The target is phosphoheptose isomerase, a bacterial enzyme.

Target sequence: MNYQIIKNWEKKIIYVDIDETICNTPSCRNYERAVPNMSNIDKINKLSVNNEIVYWTARGTGSGINWEKVTIEQFENWGVKCQSLKFNKPVYDIFIDDKNVESKLFFNDN

The binder is a nanobody, starting from: QVQLVESGGGSVQAGGSLRLSCAASGRTSSLKSMAWFRQAPGKERENVAVISLLSGRAYYAESVKGRFTISRDNAKNTVYLQMNSLKPEDTAVYYCAASRKMVGPRFDPEDFAYWGQGTQVTVSS

Predicted structure:
């Protein structure tokens, strides 16, 4: 996939991870102490104008802890724009998929 | 679809108060934010205030902080803009807007798909 042409996406449904994607979260899943990556947030926010942005997170999937209130507050504080915020993303180590982009490459090229 | 109807505009002397209302109808259950914008003659439309329908948090343009308060009713179908200590520079058409997106303090007109027709506010010296 040529990441430099991704900025021309319109009318797409785009799923975006949270931790290590739009923020850096300390070890031990201390989500309350996540530090936003404002450059990455701004890039996804621009996509939200002509696309549906869905943040999907594994926060709390393994532990059963409900991180929704913390996440909503962080999104509002950081200025994140999105159509929905979804939880219960499975925990995995590697995801092989034909509709996947690696986040560091995406944000470096856009 | 969603329809927005503003009310409560009018004329007031400087230092006075007005309360604007915006009633939302139609498919309102998926709305996540509602906002007020304003536009004075010959000027660009500017942010006034936004409220999250998820958290109830409100954010304000610097020019209105401490004077204006955005709020919502318990049913989340109506939002209000209480405007106190009004100044002549507050004179504008005020627009209610709504979005299915979460937005924060840096909200832009492009974030909002639904707009009211506007209500005139005139503040005289």
């Amino acid at each position: 996939m040529n990441y430099q042409i991704i900025k021309n996406w319109e009318k797409k449904i785009i799923y975006v991870d949270i931790d290590e994607t739009i923020c850096n979260t300390p070890s031990c899943r201390n989500y309350e102490r996540a530090v936003p990556n404002m450059s990455n947030i701004d890039k996804i926010n621009k996509l939200s104008v002509n696309n549906e942005i869905v943040y999907w997170t594994a926060r709390g999937t393994g532990s059963g802890i409900n991180w929704e209130k913390v996440t909503i507050e962080q999104f509002e504080n950081w200025g994140v724009k999105c159509q929905s915020l979804k939880f219960n993303k499975p925990v995995y180590d590697i995801f092989i998929d034909d509709k996947n982009v690696e986040s560091k490459l995406f944000f470096n090229d856009n | 679809q969603v329809q927005l109807v503003e009310s409560g505009g009018g004329s007031v002397q400087a230092g006075g108060s007005l309360r604007l209302s915006c009633a939302a109808s139609g498919r309102t259950s998926s709305l996540k934010s509602m906002a007020w914008f304003r536009q004075a003659p010959g000027k660009e439309r500017e942010n006034v205030a936004v409220i999250s329908l998820l958290s109830g948090r409100a954010y304000y343009a610097e020019s209105v902080k401490g004077r204006f308060t955005i709020s919502r009713d318990n049913a989340k179908n109506t939002v209000y803009l209480q405007m106190n200590s009004l100044k002549p520079e507050d004179t504008a058409v005020y627009y209610c807007a709504a979005s299915r997106k979460m937005v924060g303090p840096r909200f832009d007109p492009e974030d909002f798909a639904y707009w009211g027709q506007g209500t005139q506010v005139t503040v005289s010296s």

The site combines helical residues, including the target's Ser48, Glu73, Glu76 and Asn77, with a loop running from Gly79 to Gln83. The nanobody meets it mainly with two binding loops, CDR2 and CDR3. Numbering is sequential along each chain, not by an antibody scheme.

All structures and binding effects here come from computation, not measurement. Each round mutates the baseline, the best binder so far.

The binder's Gly104, in CDR3, grazes the target's Glu76. How does lysine in its place change binding?

Result: It severely erodes predicted binding. No reliable pose emerges, perhaps because the loop has no room for a side chain here.

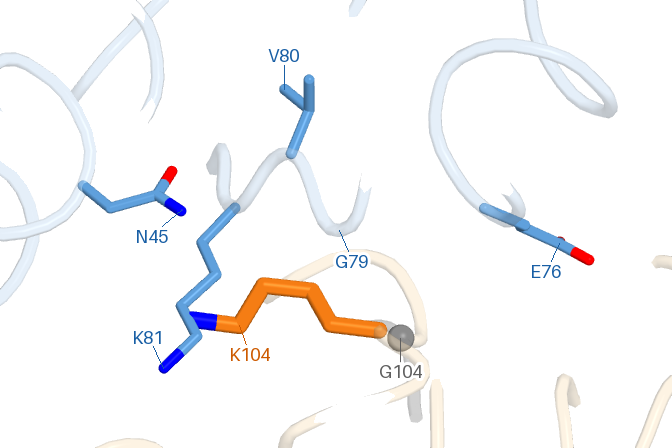
Lysine (orange) in place of Gly104 (gray), overlaid on the earlier pose near target Glu76, Val80 and Lys81 (blue). Here and below, any dashes link polar atoms that lie close in one sampled model; the text follows the consensus of the predictions, so the two can differ.

Lys101 in CDR3 hydrogen-bonds to the side chain and backbone of target Ser48 and lies against Cys82 and Gln83. Does phenylalanine in its place sacrifice binding strength?

Result: Yes, predicted strength falls sharply, and the binder's placement becomes uncertain. A nonpolar ring cannot supply lysine's hydrogen bonds, a likely cause.

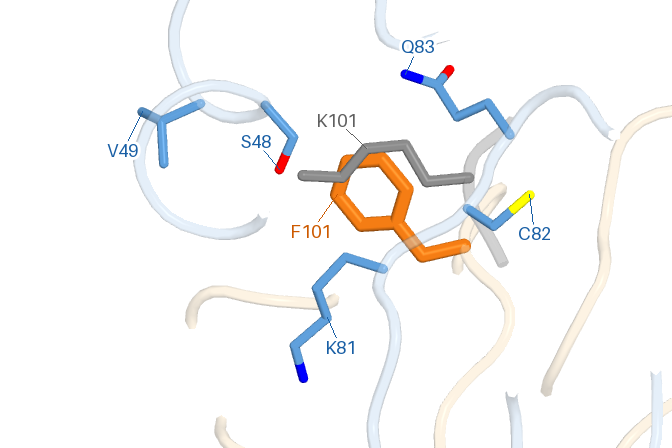
Phenylalanine in place of Lys101, with target Ser48, Cys82 and Gln83.

Glu110 in CDR3 just brushes target Val49. Is a variant with arginine there worse than the baseline?

Result: No, it is predicted to be about equivalent, and the baseline stands. The arginine finds no lasting contact, and the binder's Asp108 loses its salt bridge to target Lys81, at little apparent cost.

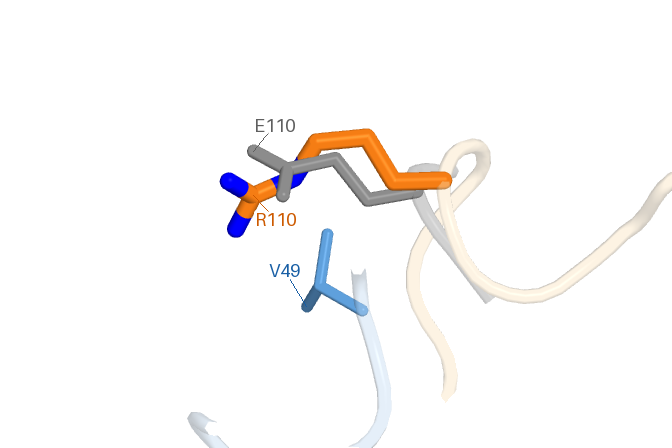
Arginine in place of Glu110, with target Val49.

Val103 in CDR3 lightly touches target Val80 and Lys81. What verdict does methionine in its place earn?

Result: Favourable; predicted binding goes up, and Met103 joins the baseline. It keeps both light contacts and also grazes target Glu76. A longer, flexible side chain may fit better, though such faint contacts hardly explain the gain.

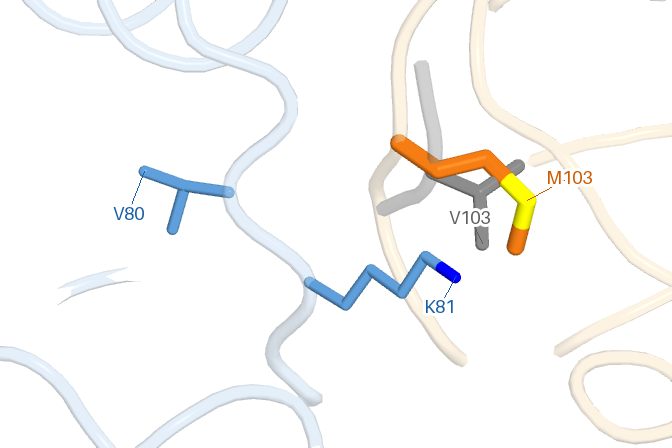
Methionine in place of Val103, with target Val80 and Lys81.

Would the nanobody bind better or worse with tyrosine in place of Gly104, which skims target Glu76?

Result: Far worse, by prediction, with no dependable pose. An aromatic ring fares like lysine, suggesting that the trouble is bulk or lost flexibility rather than charge.

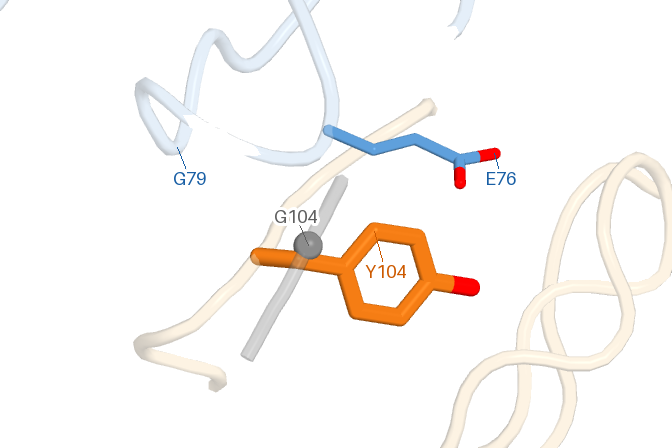
Tyrosine in place of Gly104, with target Glu76 and Gly79.

Pro105 in CDR3 makes only glancing contact with target Glu76. What does arginine in its place do to binding?

Result: It boosts predicted binding and is carried forward. Its backbone hydrogen-bonds to that of Glu76, probably using the amide hydrogen that proline lacks. The binder's Tyr59 now packs against Glu76, and its Arg106 against target Gly79, while its Met102 trades target Phe75 for Leu85.

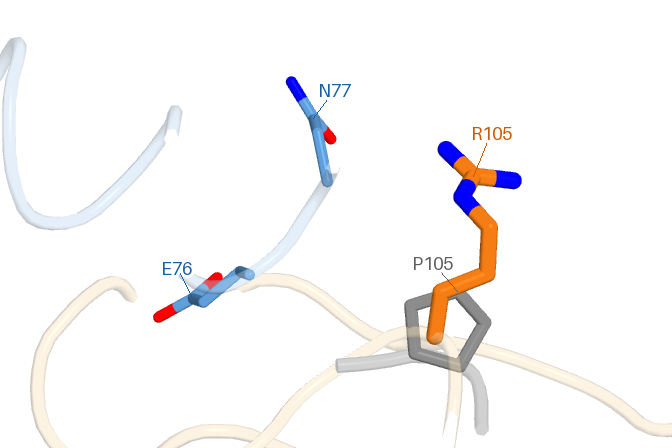
Arginine in place of Pro105, with target Glu76 and Asn77.

Ser52 in CDR2 hydrogen-bonds to target Glu76. Does arginine in its place cost binding strength?

Result: Yes, the predicted loss is large, and no convincing complex forms. Although its charge complements glutamate, arginine is probably too long for a spot where little serine already reaches.

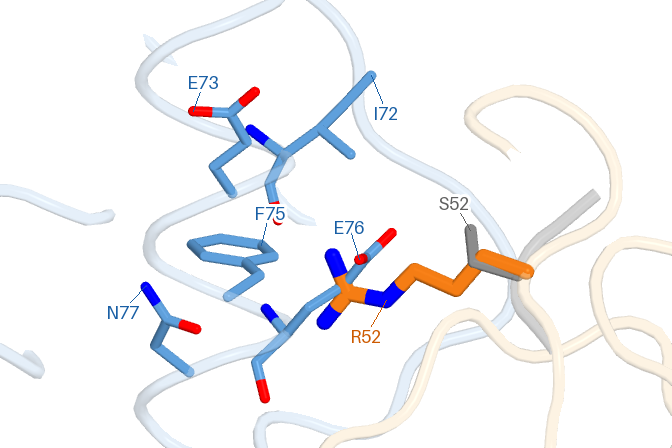
Arginine in place of Ser52, overlaid on the earlier pose near target Glu73, Glu76 and Asn77.

Lys101 links CDR3 to target Ser48, Cys82 and Gln83. Is a variant with arginine there worse than the baseline?

Result: Yes, it is predicted to be worse. Arginine keeps both hydrogen bonds to Ser48 and the contact with Cys82, but no longer rests on Gln83. Its broader tip may fit less well than lysine's.

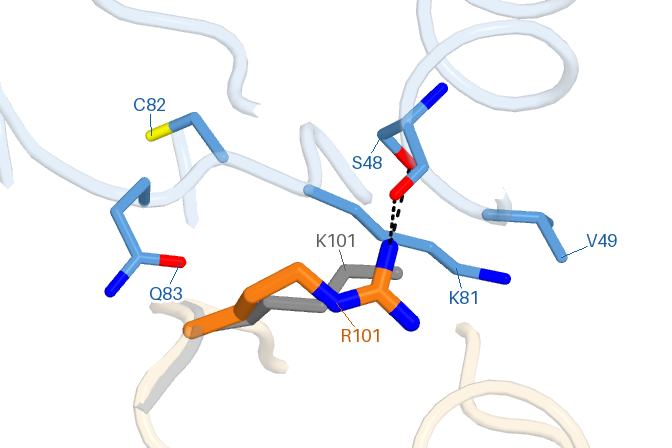
Arginine in place of Lys101, with target Ser48, Cys82 and Gln83.

The binder's Arg105 pairs its backbone with that of target Glu76. What is the verdict on glutamate in its place?

Result: Unfavourable; predicted binding goes down. The backbone bond survives, so the likely problem is a negative charge beside the acidic Glu76.

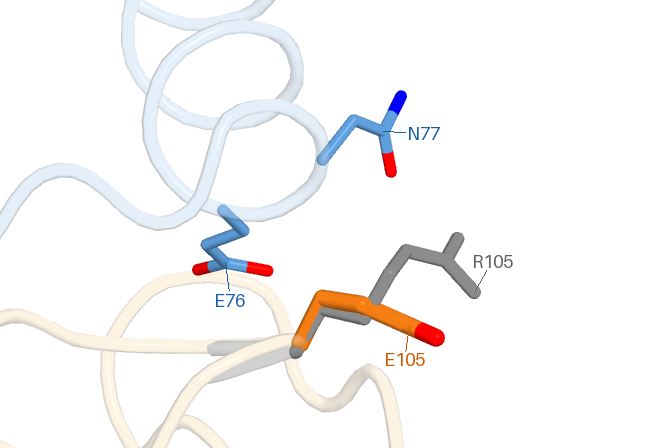
Glutamate in place of Arg105, with target Glu76 and Asn77.

Would binding be better or worse with proline in place of Gly104, the CDR3 residue that brushes target Glu76?

Result: Much worse in the prediction, again without a trustworthy pose. With three very different replacements all costly, the loop seems to need glycine's small size or its backbone freedom.

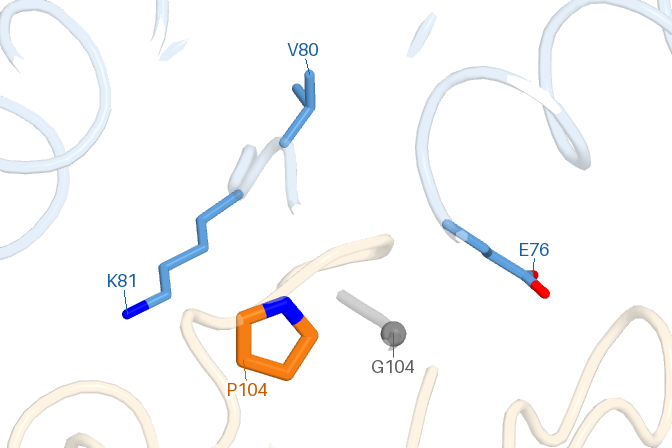
Proline in place of Gly104, overlaid on the earlier pose near target Glu76, Val80 and Lys81.

Tyr59 in CDR2 both hydrogen-bonds to target Glu76 and packs against it. How does phenylalanine in its place affect binding?

Result: It boosts predicted binding, and Phe59 enters the baseline. The ring stays against Glu76 without the hydrogen bond. The binder's Arg57 moves its salt bridge from target Glu73 to Glu76 and gains a hydrogen bond to the Glu73 backbone. Removing the hydroxyl may free Glu76 for this charged partner.

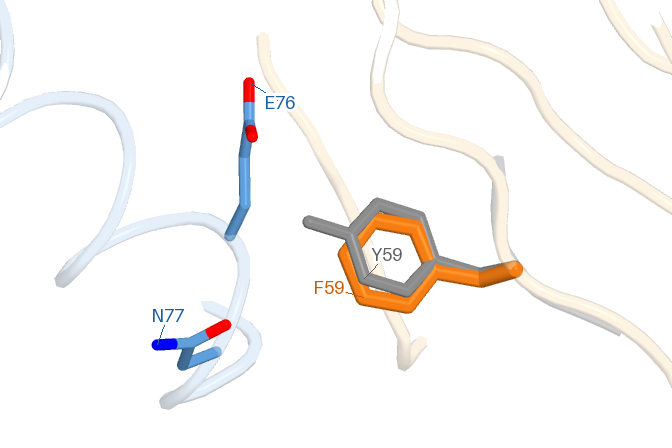
Phenylalanine in place of Tyr59, with target Glu76 and Asn77.

The binder's Phe59 now leans on target Glu76. Does arginine in its place sacrifice strength?

Result: Yes, a great deal of predicted strength is lost. Arginine hydrogen-bonds to the Glu76 backbone but gives up the packing. The binder's Met102 swaps target Leu85 for Ile72, and its Arg106 loses both Gly79 and a salt bridge to target Asp42. The ring may help seat the whole interface.

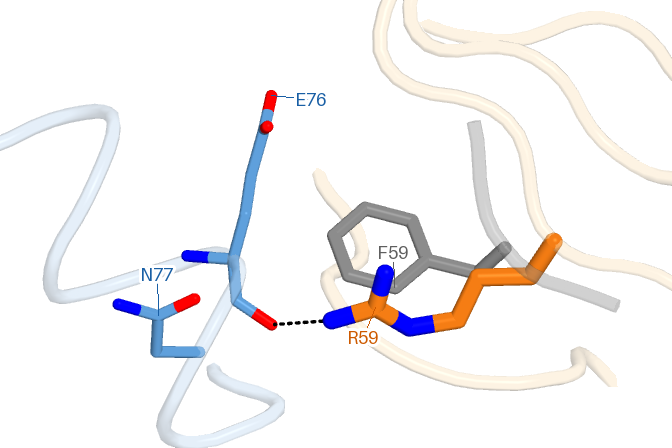
Arginine in place of Phe59, with target Glu76 and Asn77.

Arg100 in CDR3 only skirts target Cys82 and Gln83. Is a variant with lysine there worse than the baseline?

Result: No, it is expected to bind about equally, so Arg100 stays. Lysine grazes only Gln83, and there was probably little to lose.

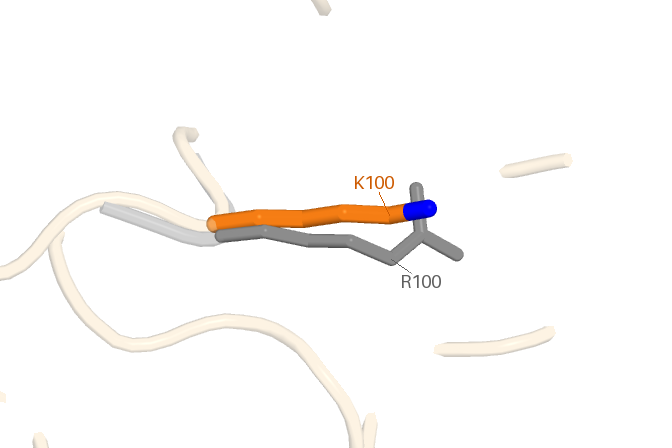
Lysine in place of Arg100, with no target residue near enough to show.

In this baseline, Arg105 hydrogen-bonds to the backbones of target Glu76 and Asn77. What verdict goes to restoring proline there?

Result: Unfavourable; predicted binding drops. Both bonds disappear, as do the binder's contacts from Met102 to target Leu85 and from Arg106 to Gly79. Despite a few new contacts elsewhere, this largely reverses the earlier shift, supporting a role for the backbone bond.

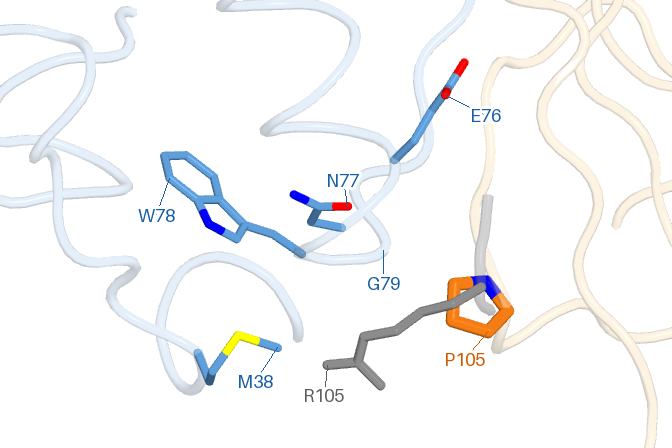
Proline in place of Arg105, with target Met38, Glu76 and Asn77.

Would the nanobody bind better or worse with glutamate in place of Arg100, at the fringe of target Cys82 and Gln83?

Result: Neither; predicted binding is similar, and the baseline is unchanged. Glutamate just touches Gln83, and the binder's Met102 picks up target Ser84. Charge appears to matter little here.

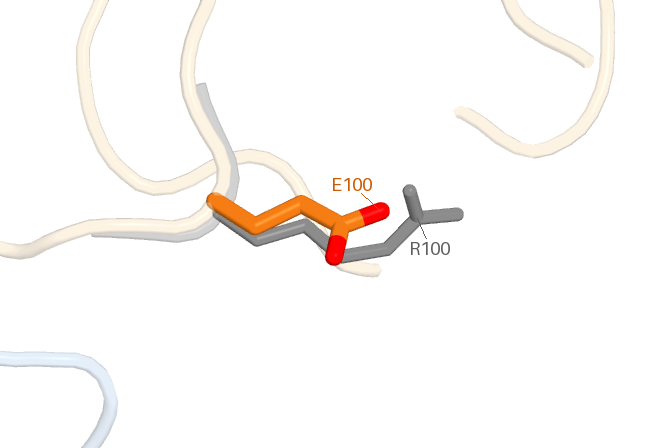
Glutamate in place of Arg100, with no target residue near enough to show.

What happens to binding with isoleucine in place of Arg105, which bonds to the backbones of target Glu76 and Asn77?

Result: Predicted binding stays about level, and Arg105 is retained. Isoleucine loses the bond to Asn77 but keeps the one to Glu76. The backbone pairing therefore seems to count for more than the positive charge.

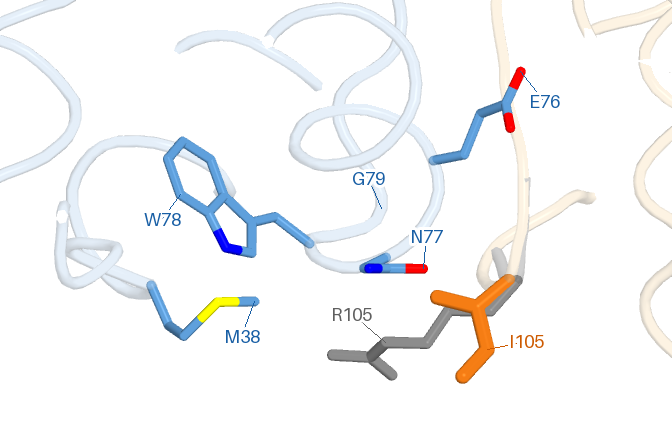
Isoleucine in place of Arg105, with target Met38, Glu76 and Asn77.

The best design overall carries methionine in place of Val103, arginine in place of Pro105 and phenylalanine in place of Tyr59. It is predicted to bind far better than the starting nanobody, with a confidently modelled interface.

Final sequence: QVQLVESGGGSVQAGGSLRLSCAASGRTSSLKSMAWFRQAPGKERENVAVISLLSGRAFYAESVKGRFTISRDNAKNTVYLQMNSLKPEDTAVYYCAASRKMMGRRFDPEDFAYWGQGTQVTVSS

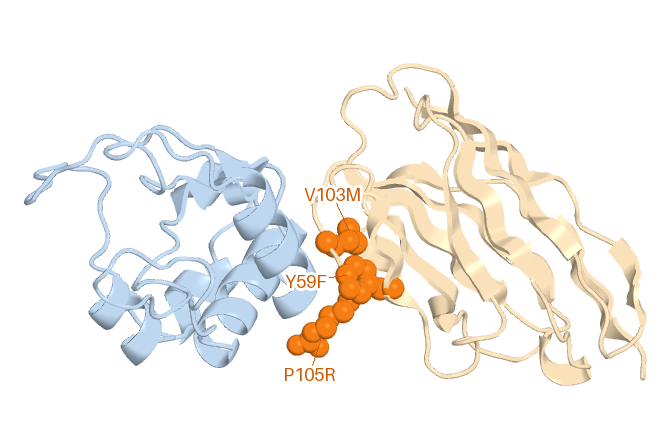
The final complex, with the target pale blue, the binder pale orange and the mutated side chains as orange spheres.

What does this target want from a binder? The predictions favor surrounding its Glu76 with small hydrogen-bonding side chains at binder positions 52 and 55, a salt bridge from Arg57, a phenylalanine ring at 59 and a backbone hydrogen bond from 105, where arginine or isoleucine serves. In the rest of CDR3 they favor lysine at 101 to engage target Ser48, Cys82 and Gln83, methionine at 103 and glycine at 104.

The modelled interface also relies on binder residues that were never varied. Lys32 bonds to the target's Gln83 backbone, Met102 pairs with Cys82 and packs against Leu85, Arg106 forms a salt bridge with Asp42, and Asp108 and Asp111 do so with Lys81.

The predictions argue against replacing Gly104 or Lys101, against arginine at 52 or 59, and against proline or glutamate at 105. Positions 100 and 110 tolerate even a reversal of charge, with no predicted gain.